# Mutations in a nanobody designed against biotin carboxyl carrier protein

The target is a bacterial biotin carboxyl carrier protein of acetyl-CoA carboxylase.

Target sequence: MNLKIVKELLELIKNTDVVEIEWTPERIHIIRAAGQPDRTAARSREQEKSRAVQAEKPTVTVTSPLVGTFYRSASPETQPFVQVGDRVKKDQVLCVIEAMKLMNEIESQIDGVVTAILKQDGERVGYGDQLFIIEEL

Starting nanobody, numbered sequentially: QLQLVESGGGLVQAGGSMRLSCAASRNIRFYTMGWHRQAPGKQRELVAKIFQKKTDYADSVKGRFTISRDNTKNTVYLQMNSLKVEDTAVYYCAADLPWLGESYWGQGTQVTVSS

Here is the predicted structure of the unmutated complex.
């Protein structure tokens, strides 16, 4: 038995509803979770959702480059740098992250529209945490 | 930690002008920057402050002093015109983090106005 083939097969079924594979010299028999049409239809809808997302404008997720505390504005008394629906330009400040009493600007990497803001003022964030979703223009 | 270093102080005759500088070790864009002064035997008092484009001045210096900043140099300035003997004090640069309510202070620079 070739372990490379088994490893490749495991990768192929990793995100599928396959729960059992029966392999004989004459045939391969694959059993899916529950085995019902509803789950096949749900999987088809999942694939359609993935294609629909890919057919829409590309998006970029802005992540935190450091551990700290997220703030949407320069001070408690000023307006947020951006709101959902705002057009932003490359290098435009989106938020600040306070770390060790230093305010770190987080800027947009692209021109786009802010479609989601995933953190709130005073929220702790870790390295790689998602902060914004920006739809490319 | 933010460090503040004042410069530009010294002796000046009444009616003269002087410009103080405060160099910050880091970006000051999100700090409320200010100048305070302490005359001999008196309490430290706010002279001027600036946050982004908004400025505020003590009544005793309005029209004579101007606070400004250059974010590219991380520097805050106090232009002092029409100086009076009463302006004699140690002048301190201060920086506040509005979200945290914490202040950082420089060591001060002496301004002496002679008649």
């Amino acid at each position: 038995m070739n372990l490379k083939i088994v490893k490749e097969l495991l990768e192929l079924i990793k995100n599928t509803d396959v729960v059992e594979i029966e392999w004989t010299p004459e045939r391969i028999h694959i059993i899916r979770a529950a085995g019902q049409p509803d789950r096949t239809a749900a999987r088809s809808r999942e694939q359609e959702k993935s294609r629909a997302v890919q057919a829409e404008k590309p998006t970029v997720t802005v992540t935190s480059p450091l551990v700290g505390t997220f703030y949407r504005s320069a001070s408690p008394e000023t307006q947020p740098f951006v709101q959902v629906g705002d057009r932003v330009k490359k290098d435009q400040v989106l938020c600040v992250i306070e770390a060790m009493k230093l305010m770190n600007e987080i800027e947009s990497q692209i021109d786009g529209v802010v479609t989601a803001i995933l953190k709130q003022d005073g929220e702790r964030v870790g390295y790689g945490d998602q902060l914004f979703i920006i739809e490319e223009l | 930690q933010l460090q503040l270093v004042e410069s530009g102080g010294g002796l000046v005759q009444a009616g003269g002008s002087m410009r103080l500088s405060c160099a910050a070790s880091r970006n000051i864009r999100f700090y409320t920057m200010g100048w305070h002064r302490q005359a001999p035997g008196k309490q430290r008092e706010l002279v001027a402050k600036i946050f982004q484009k908004k400025t505020d001045y003590a009544d005793s210096v309005k029209g004579r002093f101007t606070i400004s900043r250059d974010n590219t140099k991380n520097t805050v300035y106090l232009q002092m015109n029409s100086l009076k003997v009463e302006d004699t004090a140690v002048y301190y640069c201060a920086a506040d983090l509005p979200w945290l309510g914490e202040s950082y202070w420089g060591q001060g620079t002496q301004v002496t106005v002679s008649s």

All structures and binding effects described here are computed, and none has been measured.

## The CDR loops across the target surface

The CDR3 mutation p.Leu100Ile is predicted to be neutral. Isoleucine rests against target Glu98 and Lys101 just as leucine does, which suggests that this contact tolerates either branching pattern. The starting nanobody remains the parent, the best design so far, from which each mutant is made and against which it is judged.

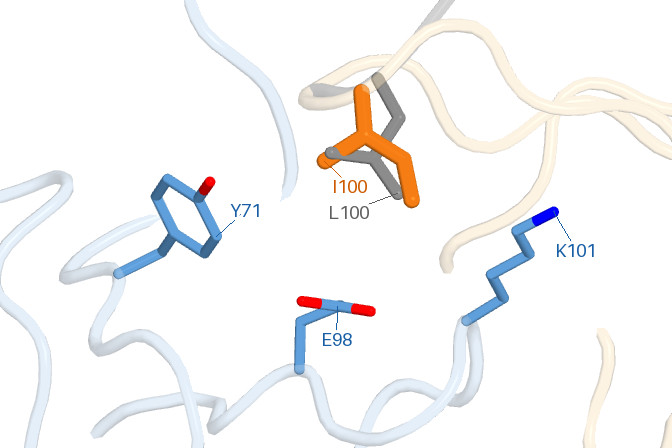
Close-up of p.Leu100Ile, with the old side chain in gray, the new one in orange and target Tyr71, Glu98 and Lys101 in blue. Each close-up shows one of several predicted models, with close polar atoms joined by dashes; the description keeps to bonds found in a majority of the models.

In CDR1, p.Phe30Lys is predicted to weaken binding. The parent's phenylalanine covers target Ala74, Phe81, Val96, Met103 and Glu105, whereas the mutant cannot be placed reliably. This largely nonpolar patch probably suits a ring better than a flexible, charged chain.

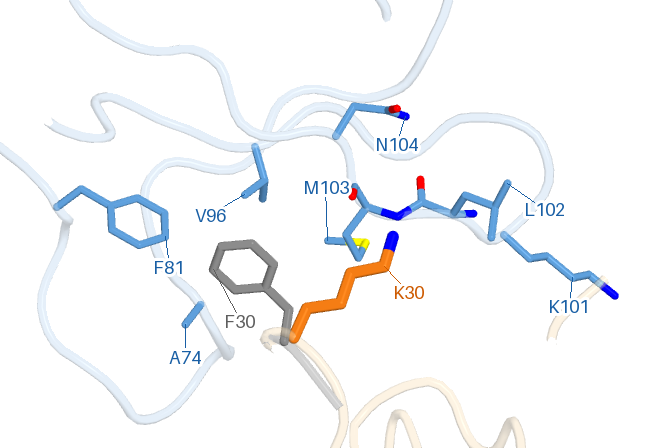
The p.Phe30Lys mutant laid onto the parent's pose, with target residues including Ala74, Phe81, Val96 and Met103.

The CDR3 mutant p.Leu97Asn is predicted to bind worse. Leucine lies against target Lys101 and Met103. The mutant's binding mode is uncertain, but a polar amide would plausibly give up that hydrophobic contact.

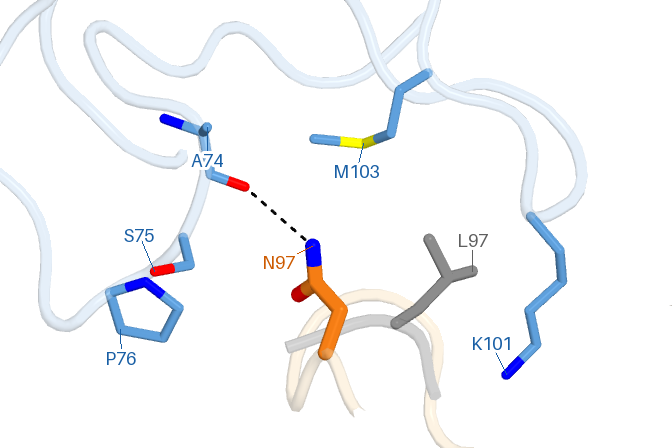
The p.Leu97Asn site with target Ala74, Ser75, Pro76, Lys101 and Met103.

Further along CDR3, p.Glu102Trp is predicted to be deleterious. Glutamate both touches target Lys101 and forms a salt bridge with it. No dependable arrangement emerges for tryptophan, whose bulk and lack of charge may both count against it.

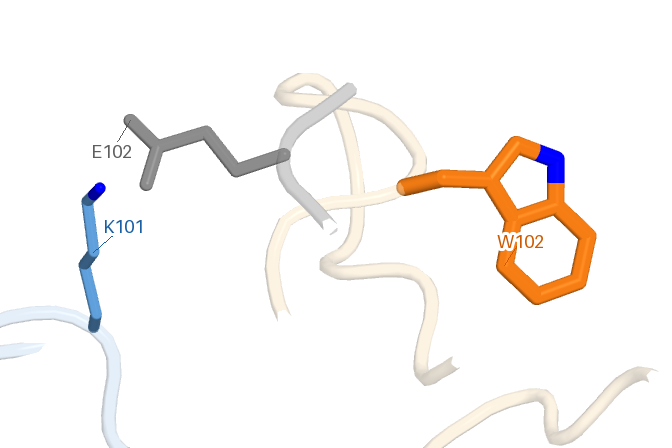
Close-up of p.Glu102Trp with target Lys101.

The mutation p.Leu97Val is predicted to weaken binding. The model leaves open what becomes of leucine's contacts with target Lys101 and Met103. Valine is nonpolar but one carbon shorter, so this position may need reach as well as hydrophobicity.

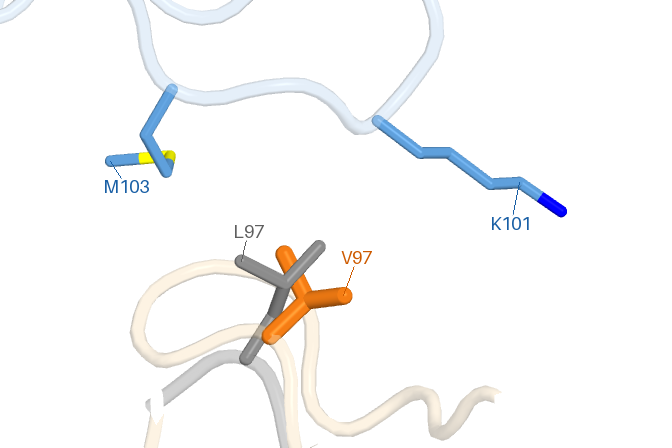
The p.Leu97Val site beside target Lys101 and Met103.

Binding is predicted to weaken with the CDR2 mutation p.Phe51Tyr. Phenylalanine sits against target Ala74, Ser75 and Thr78. The added hydroxyl may be hard to accommodate there, although the mutant's geometry is too uncertain to show this. The starting nanobody is still the parent.

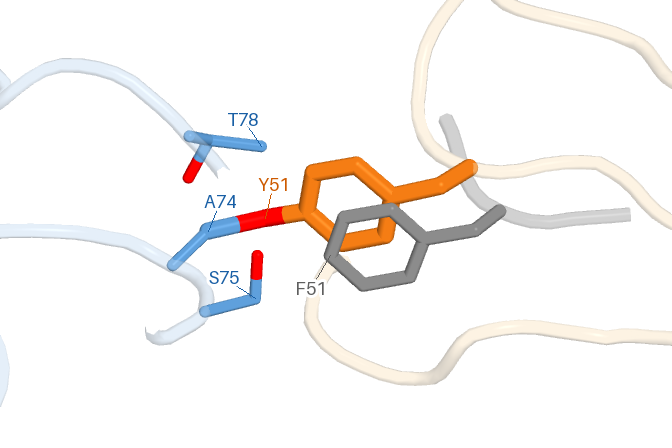
The p.Phe51Tyr site with target Ala74, Ser75 and Thr78.

## CDR1 near target Glu105

The mutant p.Arg29Lys is predicted to bind far better and becomes the parent. Arginine lies against target Glu105 and forms a salt bridge with it; lysine keeps only the salt bridge. Next door, binder Phe30 loses its contact with target Phe81. The smaller charged group may pair with the glutamate more comfortably, but the contacts do not explain so large a gain.

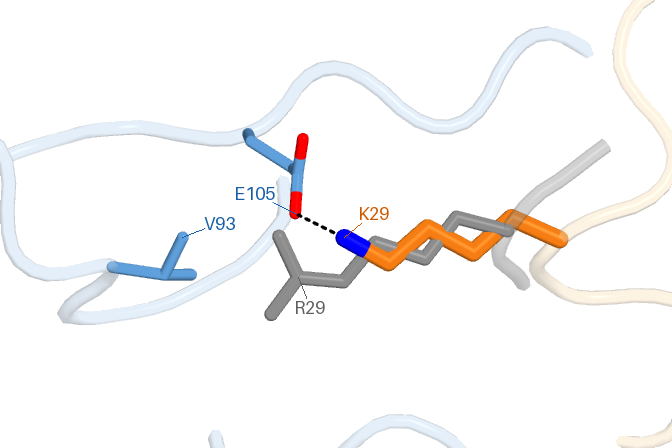
Close-up of p.Arg29Lys with target Val93 and Glu105.

At the adjacent position, p.Phe30Tyr is predicted to be beneficial and is carried forward with Lys29. Tyrosine retains the ring's contacts with target Ala74, Val96, Met103 and Glu105, recovers the one with Phe81 and adds a hydrogen bond to Glu105. Binder Tyr31 also gains a hydrogen bond to the backbone of target Lys101. A nonpolar patch bordered by a carboxylate seems well matched to an aromatic ring with a polar tip.

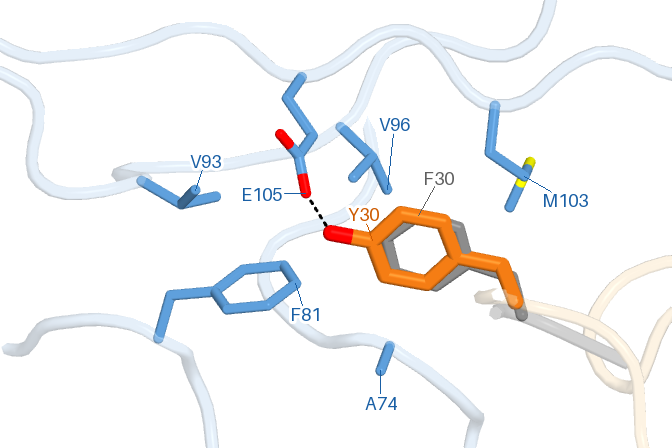
The p.Phe30Tyr site with target Ala74, Phe81, Val93, Val96, Met103 and Glu105.

## CDR3 at the target loop around Ser75

The mutation p.Pro98Gly is predicted to be deleterious. Proline rests on target Ser75, while glycine only grazes Pro76. Besides removing contact surface, glycine probably loosens a loop that proline holds in shape.

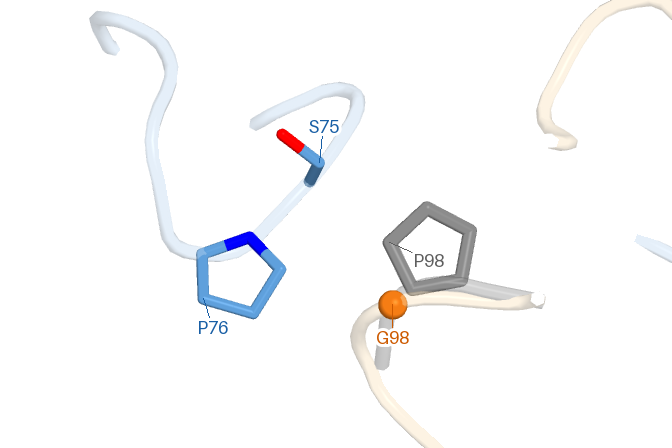
Close-up of p.Pro98Gly with target Ser75 and Pro76.

At the same position, p.Pro98Val is predicted to weaken binding. Valine meets target Pro76 instead of Ser75, and target Lys101 loses both its backbone hydrogen bond with binder Tyr31 and its contact with binder Leu97. These wider changes suggest that a nonpolar side chain of similar size cannot replace proline's backbone geometry.

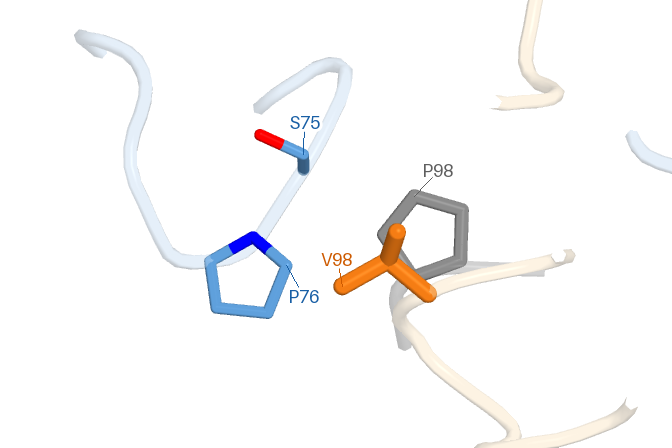
The p.Pro98Val site beside target Ser75 and Pro76.

The mutant p.Trp99Ile is predicted to bind far worse. Tryptophan spans target Tyr71, Ser75, Pro76 and Asp121 and forms a hydrogen bond to the backbone of Ser73. Isoleucine touches Tyr71, Ala74 and Met103 and lacks that bond. Binder Tyr31 and Leu97 again lose their links to target Lys101. A small aliphatic group apparently cannot stand in for the broad indole, and the parent keeps Pro98 and Trp99.

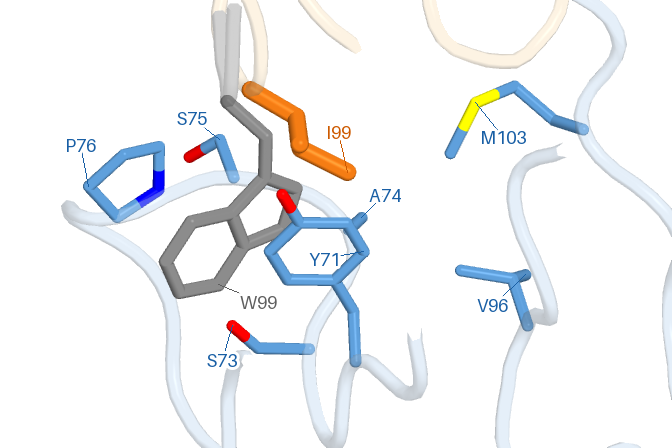
Close-up of p.Trp99Ile with target residues including Tyr71, Ser73, Ala74, Pro76 and Met103.

## CDR1 near target Met100 to Leu102

The mutation p.Arg26Ile is predicted to be strongly deleterious. The parent's arginine only brushes target Met100 and Leu102, and the mutant has no reliable placement. Such light contacts do not account for the size of the effect; a change in charge or in CDR1 conformation may contribute.

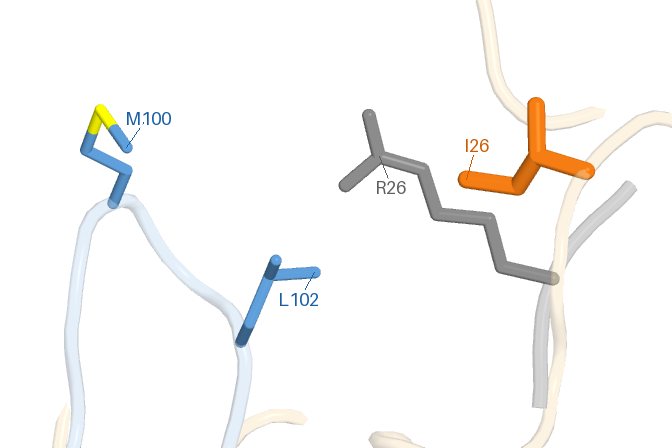
The p.Arg26Ile site with target Met100 and Leu102.

The mutation p.Tyr31Asp is predicted to strengthen binding and joins Lys29 and Tyr30 in the parent. Tyrosine's hydrogen bond to the backbone of target Lys101 disappears, and aspartate makes no persistent contact with the target. Binder Arg26, however, now bonds to the backbone of that same residue. The benefit may therefore be indirect, with the small acidic side chain making room for the arginine or helping to orient it.

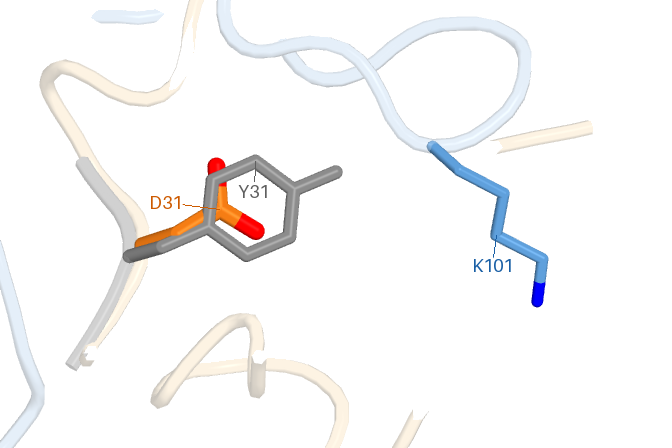
Close-up of p.Tyr31Asp with target Lys101.

## CDR3 between target Tyr71 and Met103

Binding is predicted to weaken greatly with p.Trp99Gln. In this parent, tryptophan contacts target Met103 as well as Tyr71, Ser75, Pro76 and Asp121, and still bonds to the Ser73 backbone. The mutant's arrangement is uncertain. Glutamine can donate a hydrogen bond, so that ability alone seems insufficient without the ring surface.

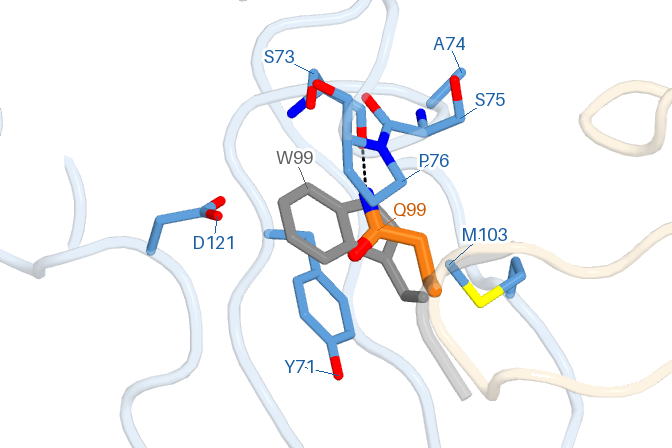
The p.Trp99Gln site with target residues including Tyr71, Ser73, Pro76, Met103 and Asp121.

The mutant p.Trp99His is predicted to bind far worse. It cannot be positioned with confidence, so the fate of tryptophan's contacts is unknown. Histidine offers both an aromatic ring and a donor, but is probably too small to reach the target's Ser73 backbone while covering the surrounding surface.

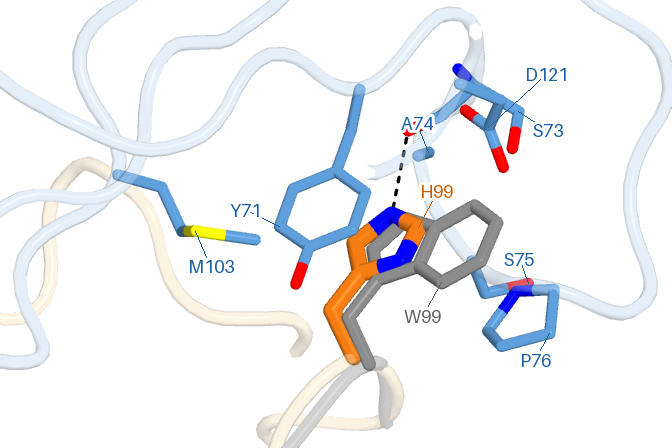
Close-up of p.Trp99His with target residues including Tyr71, Ser73, Ser75, Met103 and Asp121.

The mutation p.Leu97Ile is predicted to be neutral and is not retained. Isoleucine touches target Lys101 and Met103 more lightly than leucine does, and binder Arg26 loses its hydrogen bond to the target backbone, without evident cost. Set beside asparagine and valine, both tested in an earlier parent, this suggests that the position needs a nonpolar side chain of about leucine's size.

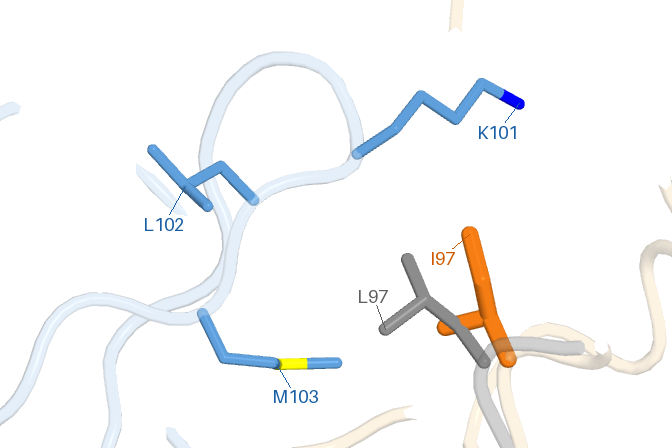
The p.Leu97Ile site with target Lys101, Leu102 and Met103.

One residue along, p.Pro98Leu is predicted to be deleterious. Leucine exchanges proline's contact with target Ser75 for Pro76 and Glu77, and binder Phe51 gains a contact with target Thr78. Meanwhile target Lys101 loses its hydrogen bond with binder Arg26 and its contact with binder Leu97. As with glycine and valine, losing proline's constraint on the loop is a plausible cause.

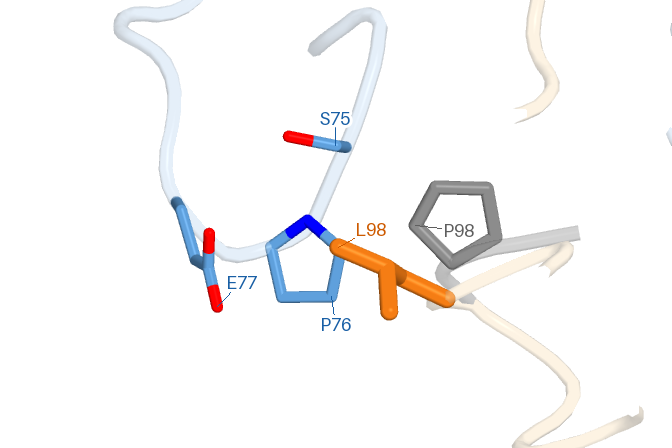
Close-up of p.Pro98Leu with target Ser75, Pro76 and Glu77.

Made in the parent that carries Asp31, p.Trp99Ile is predicted to be strongly deleterious. This time no trustworthy binding mode emerges to replace tryptophan's broad contacts and its bond to target Ser73. The change in CDR1 does not appear to reduce the dependence on the indole, and the parent is unchanged.

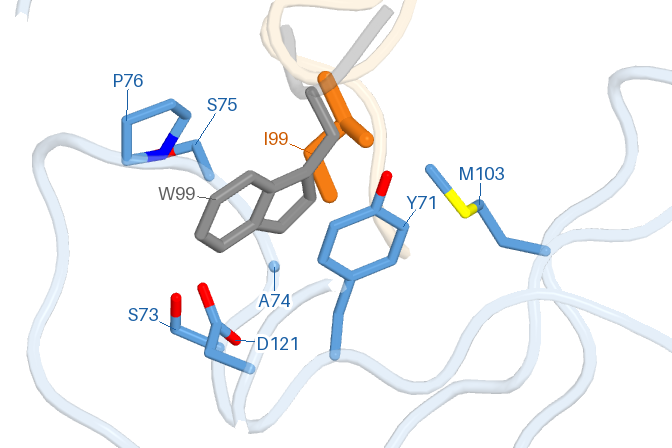
The p.Trp99Ile site with target residues including Tyr71, Ser73, Pro76, Met103 and Asp121.

## The whole interface

The best design is p.Arg29Lys/p.Phe30Tyr/p.Tyr31Asp. It is predicted to bind far better than the starting nanobody, and its interface is modelled with confidence.

Final sequence: QLQLVESGGGLVQAGGSMRLSCAASRNIKYDTMGWHRQAPGKQRELVAKIFQKKTDYADSVKGRFTISRDNTKNTVYLQMNSLKVEDTAVYYCAADLPWLGESYWGQGTQVTVSS

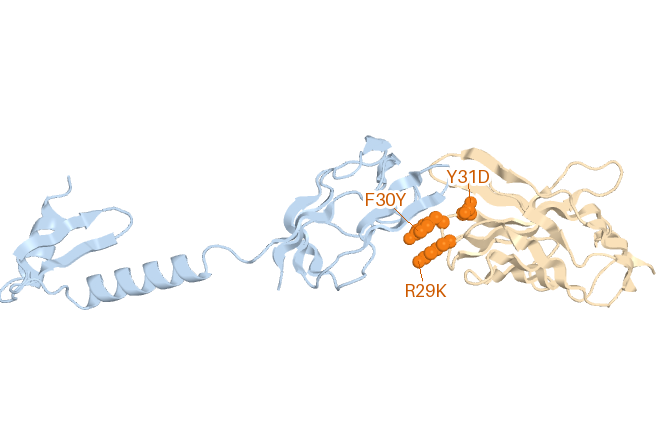
The final complex, with the target in pale blue, the binder in pale orange and the side chains that differ from the start as orange spheres.

In CDR1, the predictions favor an aromatic ring at binder position 30 over target Ala74, Phe81, Val96 and Met103, preferably tyrosine, which also bonds to Glu105. They favor lysine over arginine at position 29 for the salt bridge to that glutamate. Arginine is preferred to isoleucine at position 26, and aspartate to tyrosine at position 31, though the aspartate has no steady target contact of its own.

In CDR3, the predictions favor tryptophan at position 99 for its broad surface and its bond to the target's Ser73 backbone, and proline at position 98. Target Lys101 is best flanked by leucine or isoleucine at binder positions 97 and 100 and paired with glutamate at position 102. In CDR2, phenylalanine at position 51 suits target Ala74 and Ser75.

The predictions argue most strongly against shrinking binder Trp99 or replacing Arg26 with isoleucine. They also disfavor replacing Pro98, or placing lysine at position 30, a shorter or polar residue at 97, tyrosine at 51 or tryptophan at 102.